# Side-chain swaps in a nanobody against inorganic pyrophosphatase

## The starting design and how it sits

The starting design is a 123-residue nanobody (VHH), modeled against loops and neighboring strands of an inorganic pyrophosphatase from Rhodospirillales. All structures and binding outcomes here are predictions drawn from computed interfaces, not measurements.

Target, possibly a single domain of the enzyme: MSWLSIFSGGNKAAGDGKAAGDSRRERPSTPPKIVIDHHDYVPEEFVMGSFRIRPYEGDLIAKQKFDFHLVFDIGGDPVDIGCIGIVVKLTEEAGLVARYQSPQPFYERKLIDYLKAWKGL

Starting binder: EVQLLESGGGEVQPGGSLRLSCAASGFTFSSYSMSWYRQAPGKQREWVSIIHILGYTRYAESVKGRFTISRDNAKNTLYLQMSSLRAEDTAVYYCARRPPRSIGGSRRSYDYWGQGTLVTVKP

Computed backbone of the complex, before any changes:
């Protein structure tokens, strides 16, 4: 079962990081969101500078630039970052891979901290 | 006034076929990407397929190879040809219009929806 199908409040962290025994890391309470054209996606891959969503339900095509928002919560602090991306490719199973410009330094730090906590980096 | 009217739903045996239609009016149909969504009882609405204004198509993995989306711009009609139907395909099917993207502007994901047509695949 894809955790996307149970996303509406999932607490399952299995399969994306080793967090056993690391009491100094705080696990995010919700998965990250990619918001494109007011449609929420939970990325199956999400790193600094790129993401992958599946399925992508909109009409962006390869090489198209677009606005989107990265939305996440770190330590109870909700963060919503406006970003500029470019579609790298459309993949099987209606996938979309994109790159995005680094956000402003203040938000970039928050994103880095979130990604470390989410992935156990 | 934008209207989207689905038809073609009904009861069918497993392995059967149906063709859904969505008659569109009140807008320049050929200028819009169009999608099918479905909602099974007790479940959230689920994306099925999209056809781009340039003719590109994409499908949810659960229907790929069994469903075909198409459009006839002269008749202002969107179609979903469904084959090899399964019990899990039982749902109300909706067509939806996607507004054109505007750089730097806000737009809705889908701005108009039909009332839906019921497809029931009997055991």
């Amino acid at each position: 079962m894809s955790w996307l199908s149970i996303f509406s409040g999932g607490n399952k962290a299995a399969g994306d990081g080793k967090a056993a025994g690391d009491s100094r890391r705080e696990r995010p309470s919700t998965p990250p969101k990619i918001v494109i054209d007011h449609h929420d996606y939970v990325p199956e891959e999400f790193v600094m500078g790129s993401f992958r969503i599946r399925p992508y339900e909109g009409d962006l095509i390869a090489k198209q630039k677009f606005d989107f928002h990265l939305v996440f919560d770190i330590g109870g602090d909700p963060v919503d970052i406006g970003c500029i991306g470019i579609v790298v490719k459309l993949t099987e199973e209606a996938g979309l891979v994109a790159r995005y410009q680094s956000p402003q330094p203040f938000y970039e730090r928050k994103l880095i901290d979130y990604l470390k906590a989410w992935k156990g980096l | 006034e934008v209207q989207l009217l689905e038809s073609g739903g009904g009861e069918v045996q497993p392995g059967g076929s149906l063709r859904l239609s969505c008659a569109a009016s009140g807008f320049t149909f050929s200028s819009y990407s169009m999608s099918w969504y479905r909602q099974a009882p007790g479940k959230q609405r689920e994306w099925v397929s999209i056809i781009h204004i340039l003719g590109y198509t994409r499908y949810a993995e659960s229907v790929k190879g069994r469903f075909t989306i198409s459009r006839d711009n002269a008749k202002n009609t969107l179609y979903l040809q469904m084959s090899s139907l399964r019990a899990e395909d039982t749902a109300v099917y909706y067509c939806a219009r996607r507004p054109p993207r505007s750089i730097g502007g806000s737009r809705r994901s889908y701005d108009y929806w039909g009332q839906g047509t019921l497809v029931t695949v009997k055991p």

Numbering runs sequentially along each chain and follows no antibody scheme.

The site is acidic and centers on the target loop from Pro55 to Leu60. Binder Ser33, Ile50, His52 and Arg98 surround target Asp59, while framework Tyr37 and Trp47 meet target Glu57. Binder Arg58 hydrogen-bonds to the loop's backbone. From CDR3, Arg98 and Arg101 form salt bridges with target Asp37.

Each variant carries several swaps in the binder and is compared with the baseline, the best design so far.

## Arg101 to Leu, Arg107 to Lys, Arg108 to Gln

The predicted outcome of these swaps is a large loss of binding. The variant has no reliable pose, so only the old contacts can guide us. Binder Arg101 pairs with target Asp37 and rests on Leu60, whereas the other two arginines only graze the target. Leucine cannot make that salt bridge, which is a plausible cause.

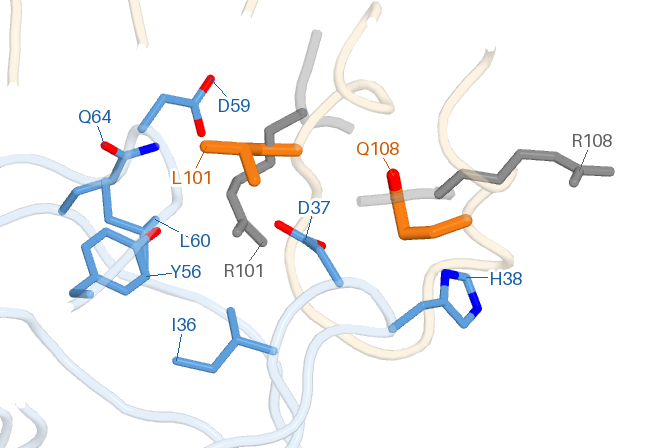
Arg101 to Leu and Arg108 to Gln, with old side chains gray, new ones orange, and target residues including Asp37, His38 and Leu60 blue. These views use one predicted model apiece and draw its polar contacts as dashes; a bond that most other predictions lack is treated as absent in the text.

## Ile103 to Val, Ser106 to Tyr, Ser109 to Gly

The binder bearing these swaps is predicted to outperform the baseline, and all three carry forward. Where binder Ser106 only brushed target His38, tyrosine lies against target Phe66, Asp67 and Ile84, a partly hydrophobic patch suited to a ring. Gly109 trades serine's hydrogen bonds with target Asp37 and His39 for a backbone bond to His38. Position 103 makes no lasting contact in either form.

The pose shifts, and binder Arg101 replaces Arg98 as the salt-bridge partner of target Asp59. New packing or glycine's flexibility could be helping, but no swap is isolated.

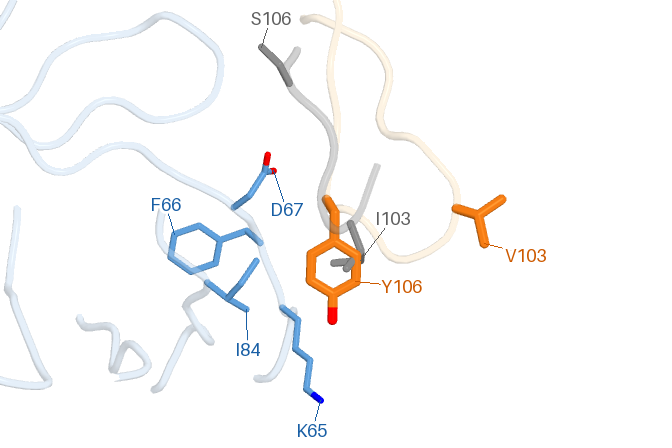
Ser106 to Tyr and Ile103 to Val with target Phe66, Asp67 and Ile84, the old binder overlaid on the new pose.

## Ser33 to Arg, His52 to Trp, Asp111 to His

When these swaps are modeled, the complex is strongly destabilized, and no dependable pose emerges. In the baseline, binder Ser33 and His52 hydrogen-bond to target Asp59, and binder Asp111 to target His39. Arginine might seem a good partner for aspartate, but it and tryptophan probably crowd a space fitted to smaller residues.

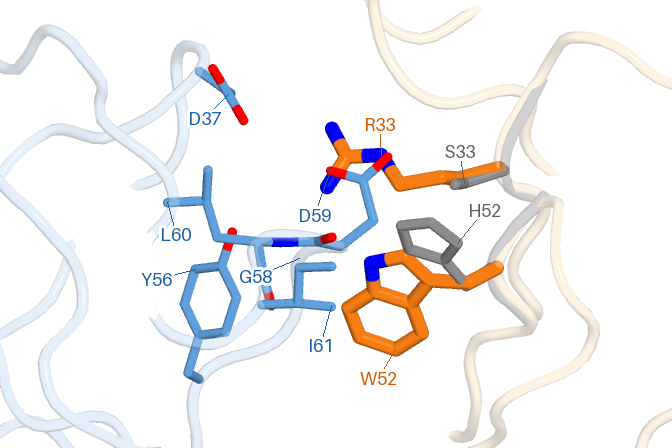
His52 to Trp and Ser33 to Arg, overlaid on the earlier pose near target Gly58, Asp59 and Leu60.

## His52 to Trp, Arg58 to Tyr

This pair brings a large predicted loss of binding and leaves the pose uncertain. In the baseline, binder Arg58 hydrogen-bonds to the backbone of target Tyr56 and Ala94. Tyrosine lacks arginine's multiple donors, and tryptophan may again disturb the contact with target Asp59. Either could account for the loss.

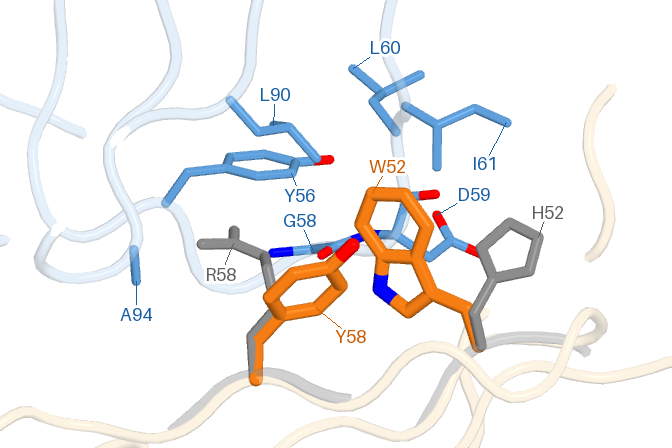
Arg58 to Tyr and His52 to Trp, overlaid on the earlier pose near target Tyr56, Asp59 and Ala94.

## Arg101 to Ser, Tyr110 to Pro

With these swaps, the binder is predicted to fall far below the baseline, and it cannot be placed with confidence. Serine gives up Arg101's salt bridges to target Asp37 and Asp59. Proline removes the ring that leans on target His38 and may also bend CDR3 unfavorably.

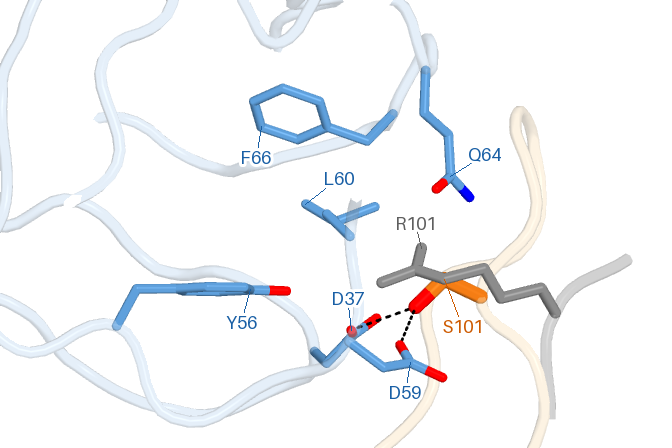
Arg101 to Ser beside target Asp37, Asp59 and Leu60.

## Ile53 to Tyr, Tyr106 to Ser

Modeling these swaps gives a more stable complex, and both join the baseline. Position 106 returns to serine, exchanging aromatic packing for a hydrogen bond to target Asp67, so the ring is evidently dispensable. Neither residue at position 53 touches the target consistently, and contacts do not explain any part it plays.

Elsewhere, binder Trp47 loses a hydrogen bond to the backbone of target Glu57, while binder Lys64 gains one to that of target Glu92. A close approach of like charges between binder Glu61 and target Glu93 also eases, which may contribute.

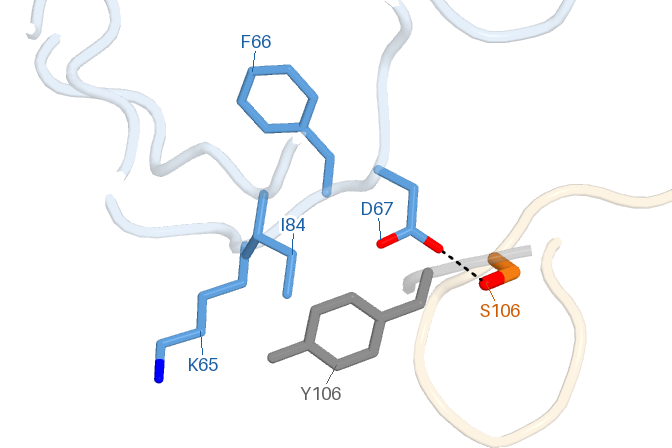
Tyr106 to Ser beside target Lys65, Phe66, Asp67 and Ile84.

## Arg58 to Met, Arg101 to Ser, Tyr110 to Pro

The computed outcome is a steep loss of binding, with no trustworthy pose. Methionine is long like arginine but cannot donate its hydrogen bonds to the backbone of target Tyr56 and Gly58. The side chains meeting target Asp37 and His38 go too, so the damage may be shared.

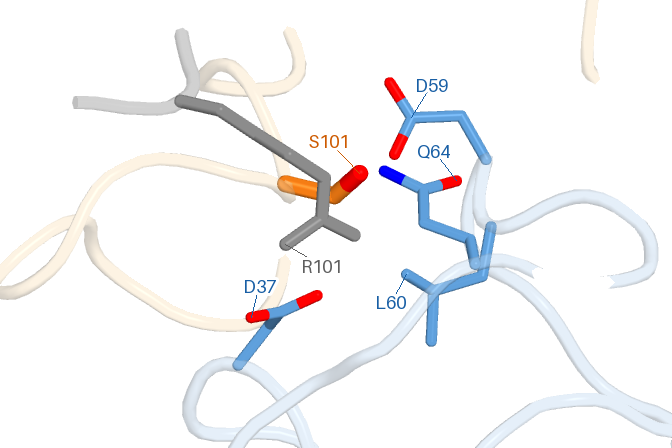
Arg101 to Ser, overlaid on the earlier pose near target Asp37, Asp59 and Leu60.

## Ser33 to Lys, Arg107 to Lys

The binder carrying both lysines is predicted to underperform the baseline by far, and its placement is unresolved. The swap at 107 preserves charge at a position that only skims target Asp37. Suspicion therefore falls on position 33, where a long chain replaces the small hydroxyl bonded to target Asp59.

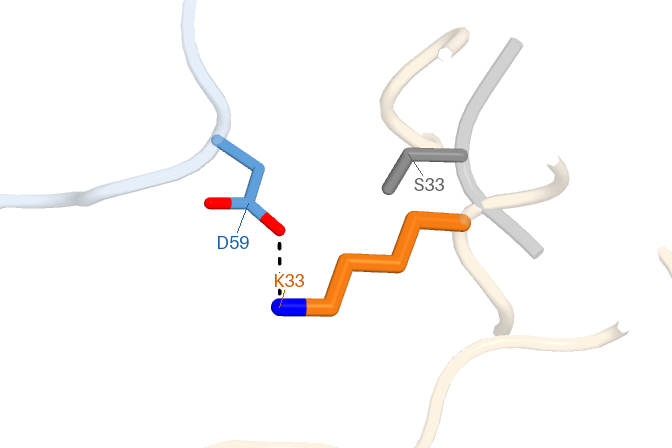
Ser33 to Lys beside target Asp59.

## Arg58 to Ile, Arg98 to His

In the model, this pair greatly destabilizes the complex and yields no convincing pose. Isoleucine's side chain offers no hydrogen bonds to the target backbone. Binder Arg98 lies against target His39 and hydrogen-bonds to it, a contact the shorter histidine may not reach.

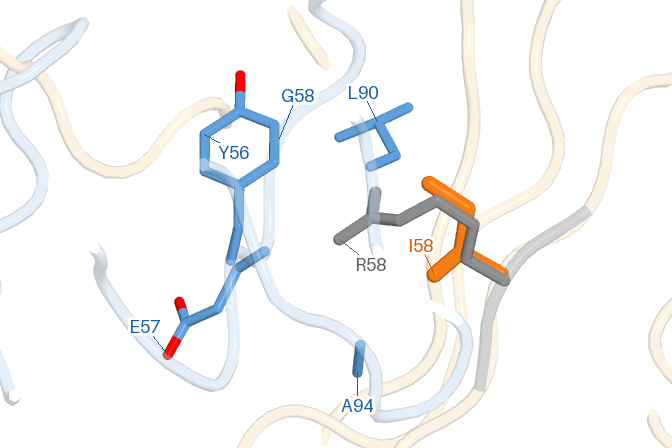
Arg58 to Ile, overlaid on the earlier pose near target Tyr56, Gly58 and Ala94.

## Arg107 to Leu, Gly109 to Asn, Tyr110 to Arg

The expected result of these swaps is a large drop in binding. New contacts do form: binder Leu107 packs against target Asp37 and bonds to it through the backbone, and Arg110 trades tyrosine's packing on target His38 for a salt bridge with Asp59. Binder Asn109 hardly reaches the target.

However, the pose shifts. Binder Ser33 releases target Asp59, and binder Tyr37 moves its hydrogen bond from target Glu57 to Asp59. The added contacts apparently do not repay this rearrangement.

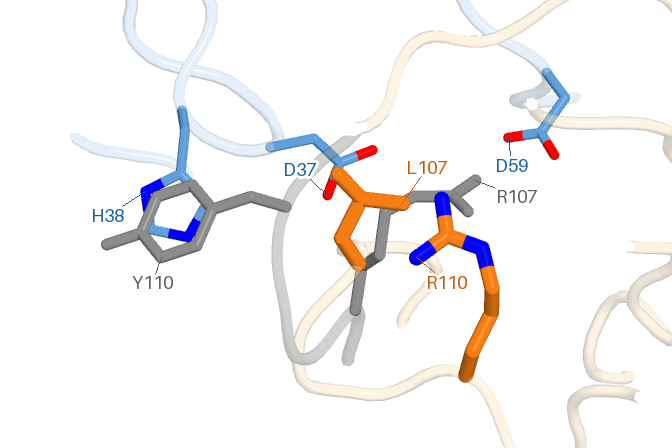
Arg107 to Leu and Tyr110 to Arg with target Asp37, His38 and Asp59.

## Ser35 to Arg, Tyr110 to Arg, Asp111 to Tyr

This variant trails far behind the baseline in predicted binding and has no well-defined pose. It replaces the side chains that engage target His38 and His39. It also puts a bulky arginine where binder Ser35 just reaches target Glu57. Extra positive charge is seemingly not enough, even on an acidic site.

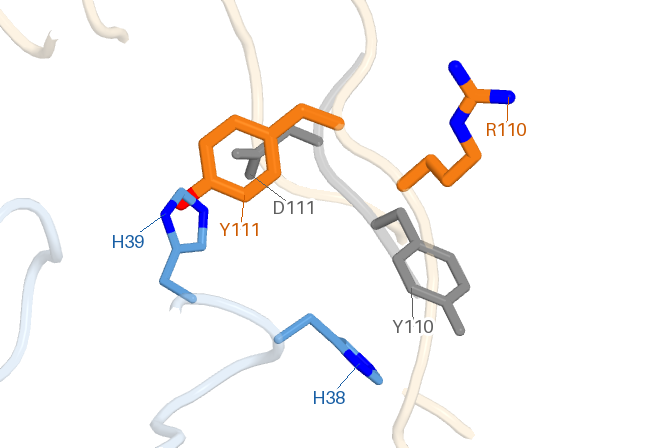
Asp111 to Tyr and Tyr110 to Arg, overlaid on the earlier pose near target His38 and His39.

## Arg98 to Asn, Arg101 to Leu, Arg107 to Phe

When these swaps are modeled, the complex is severely weakened and its geometry is uncertain. CDR3 loses three positive charges, including the partners of target His39 and Asp37. Leucine might still pack against target Leu60, but it cannot replace a salt bridge.

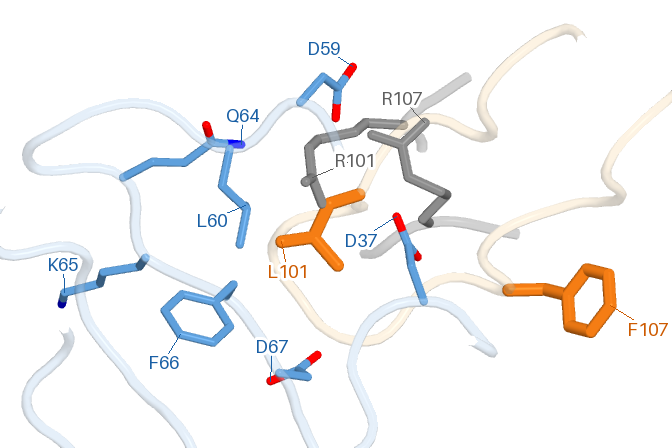
Arg101 to Leu and Arg107 to Phe with target Asp37, Leu60 and Phe66.

## Arg101 to Ser, Arg108 to Ser, Tyr110 to Pro

The predicted outcome is a large loss of binding, without a credible pose. Binder Arg108 has no steady partner to lose. The other two swaps are likelier causes, since they remove contacts with target Asp37 and His38 and fared poorly as a pair on an earlier baseline.

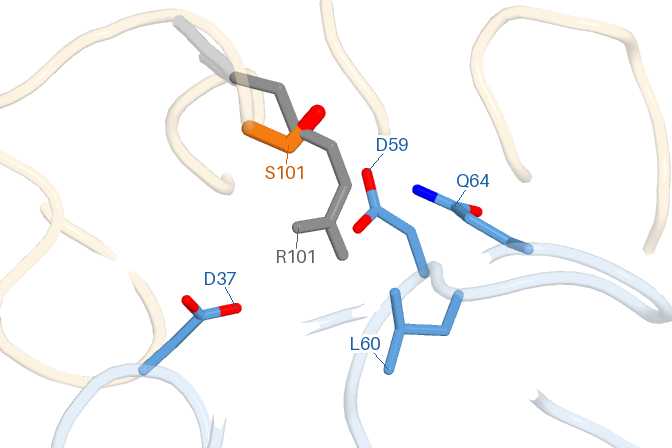
Arg101 to Ser beside target Asp37, Leu60 and Gln64.

## Arg58 to Val, Ser106 to Thr

The binder bearing this pair is predicted to do far worse than the baseline, and it finds no reliable placement. Threonine keeps a hydroxyl that could bond to target Asp67, whereas valine has neither arginine's reach nor its donors. That points toward position 58, though threonine's branching could also matter.

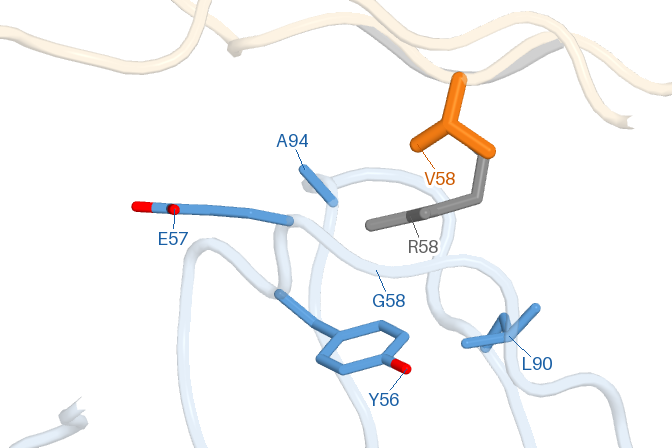
Arg58 to Val, overlaid on the earlier pose near target Tyr56, Glu57 and Gly58.

## Ile50 to Tyr, Arg101 to Glu, Gly109 to Asn

The modeled complex is much less stable with these swaps, and no clear pose results. Glutamate would set a negative charge beside target Asp37, replacing attraction with repulsion. Tyrosine may crowd target Gly58 and Asp59, where isoleucine fits, and asparagine may restrict CDR3.

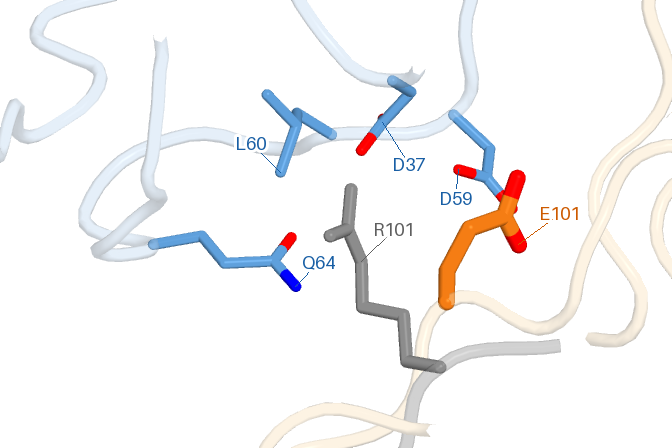
Arg101 to Glu, overlaid on the earlier pose near target Asp37, Asp59 and Leu60.

## Ser35 to Tyr, Ile50 to Asn, Arg107 to Tyr

These swaps produce a large computed loss of binding. Both tyrosines turn marginal contacts into packing, Tyr35 on target Gly58 and Tyr107 on target Asp37. Asn50 exchanges isoleucine's packing for a hydrogen bond to the backbone of target Gly58.

As the pose shifts, though, binder Tyr37 leaves target Glu57 and binder Trp47 leaves target Pro55. These framework contacts may be worth more than the new ones.

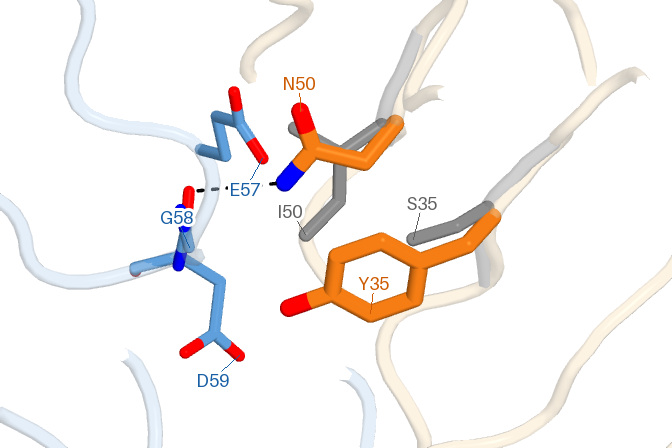
Ile50 to Asn and Ser35 to Tyr with target Glu57, Gly58 and Asp59, the old binder overlaid on the new pose.

## Ile50 to Val, His52 to Tyr, Ser106 to Pro

The binder with these swaps is predicted to fall well short of the baseline, a large loss, and it adopts a different pose. Val50 loses isoleucine's hold on the target. Tyr52 extends histidine's contact with target Asp59 to Gly58 and Asp37. Pro106 exchanges the hydrogen bond to target Asp67 for packing on Lys65, Phe66 and Ile84. With the whole binder repositioned, the contacts single out no one cause.

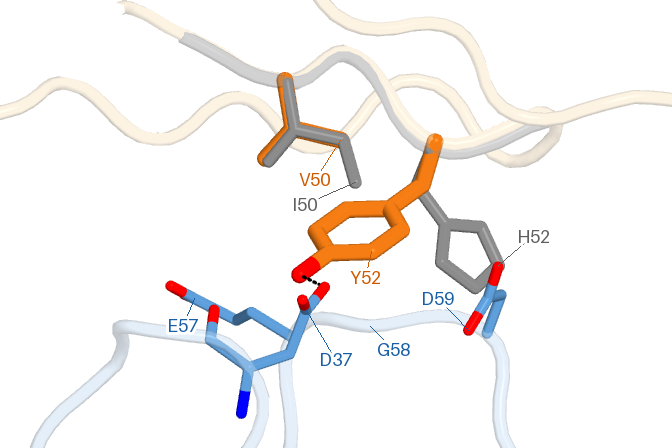
His52 to Tyr and Ile50 to Val with target Asp37, Gly58 and Asp59, the old binder overlaid on the new pose.

## The best design in the series

The best design differs from the start by Ile53 to Tyr, Ile103 to Val and Ser109 to Gly, with position 106 back at serine. It is predicted to bind far better than the start, and its modeled interface is moderately confident. None of the three new residues makes substantial target contact, so they may act through loop shape or positioning.

Its sequence: EVQLLESGGGEVQPGGSLRLSCAASGFTFSSYSMSWYRQAPGKQREWVSIIHYLGYTRYAESVKGRFTISRDNAKNTLYLQMSSLRAEDTAVYYCARRPPRSVGGSRRGYDYWGQGTLVTVKP

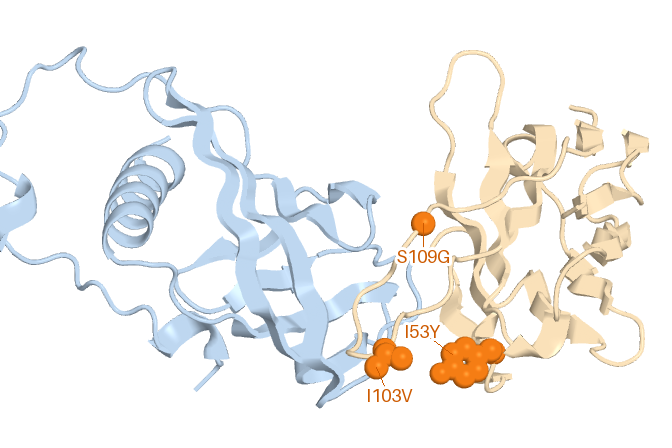
The whole final complex, with the target pale blue, the binder pale orange and side chains that differ from the start as orange spheres.

## What this target wants from a binder

The predictions favor a close fit around target Glu57, Gly58 and Asp59. On the binder, that means a small hydroxyl at 33, aromatic Tyr37 and Trp47, aliphatic packing from Ile50, and a modest ring such as histidine at 52.

They also favor three binder arginines: Arg58 for the backbone of target Tyr56 and Gly58, Arg98 for target His39, and Arg101 for target Asp37. Around these, binder Ser106 offers a hydroxyl to target Asp67, Tyr110 a ring to target His38, and Asp111 a carboxylate to target His39.

Because the swaps come in groups, each positional preference is an inference. Taken together, the predictions argue against replacing those arginines, adding bulk at binder positions 33, 35, 50 or 52, or putting proline or arginine at 110. They also disfavor new contacts gained at the cost of the binder's hold on the target's central acidic loop.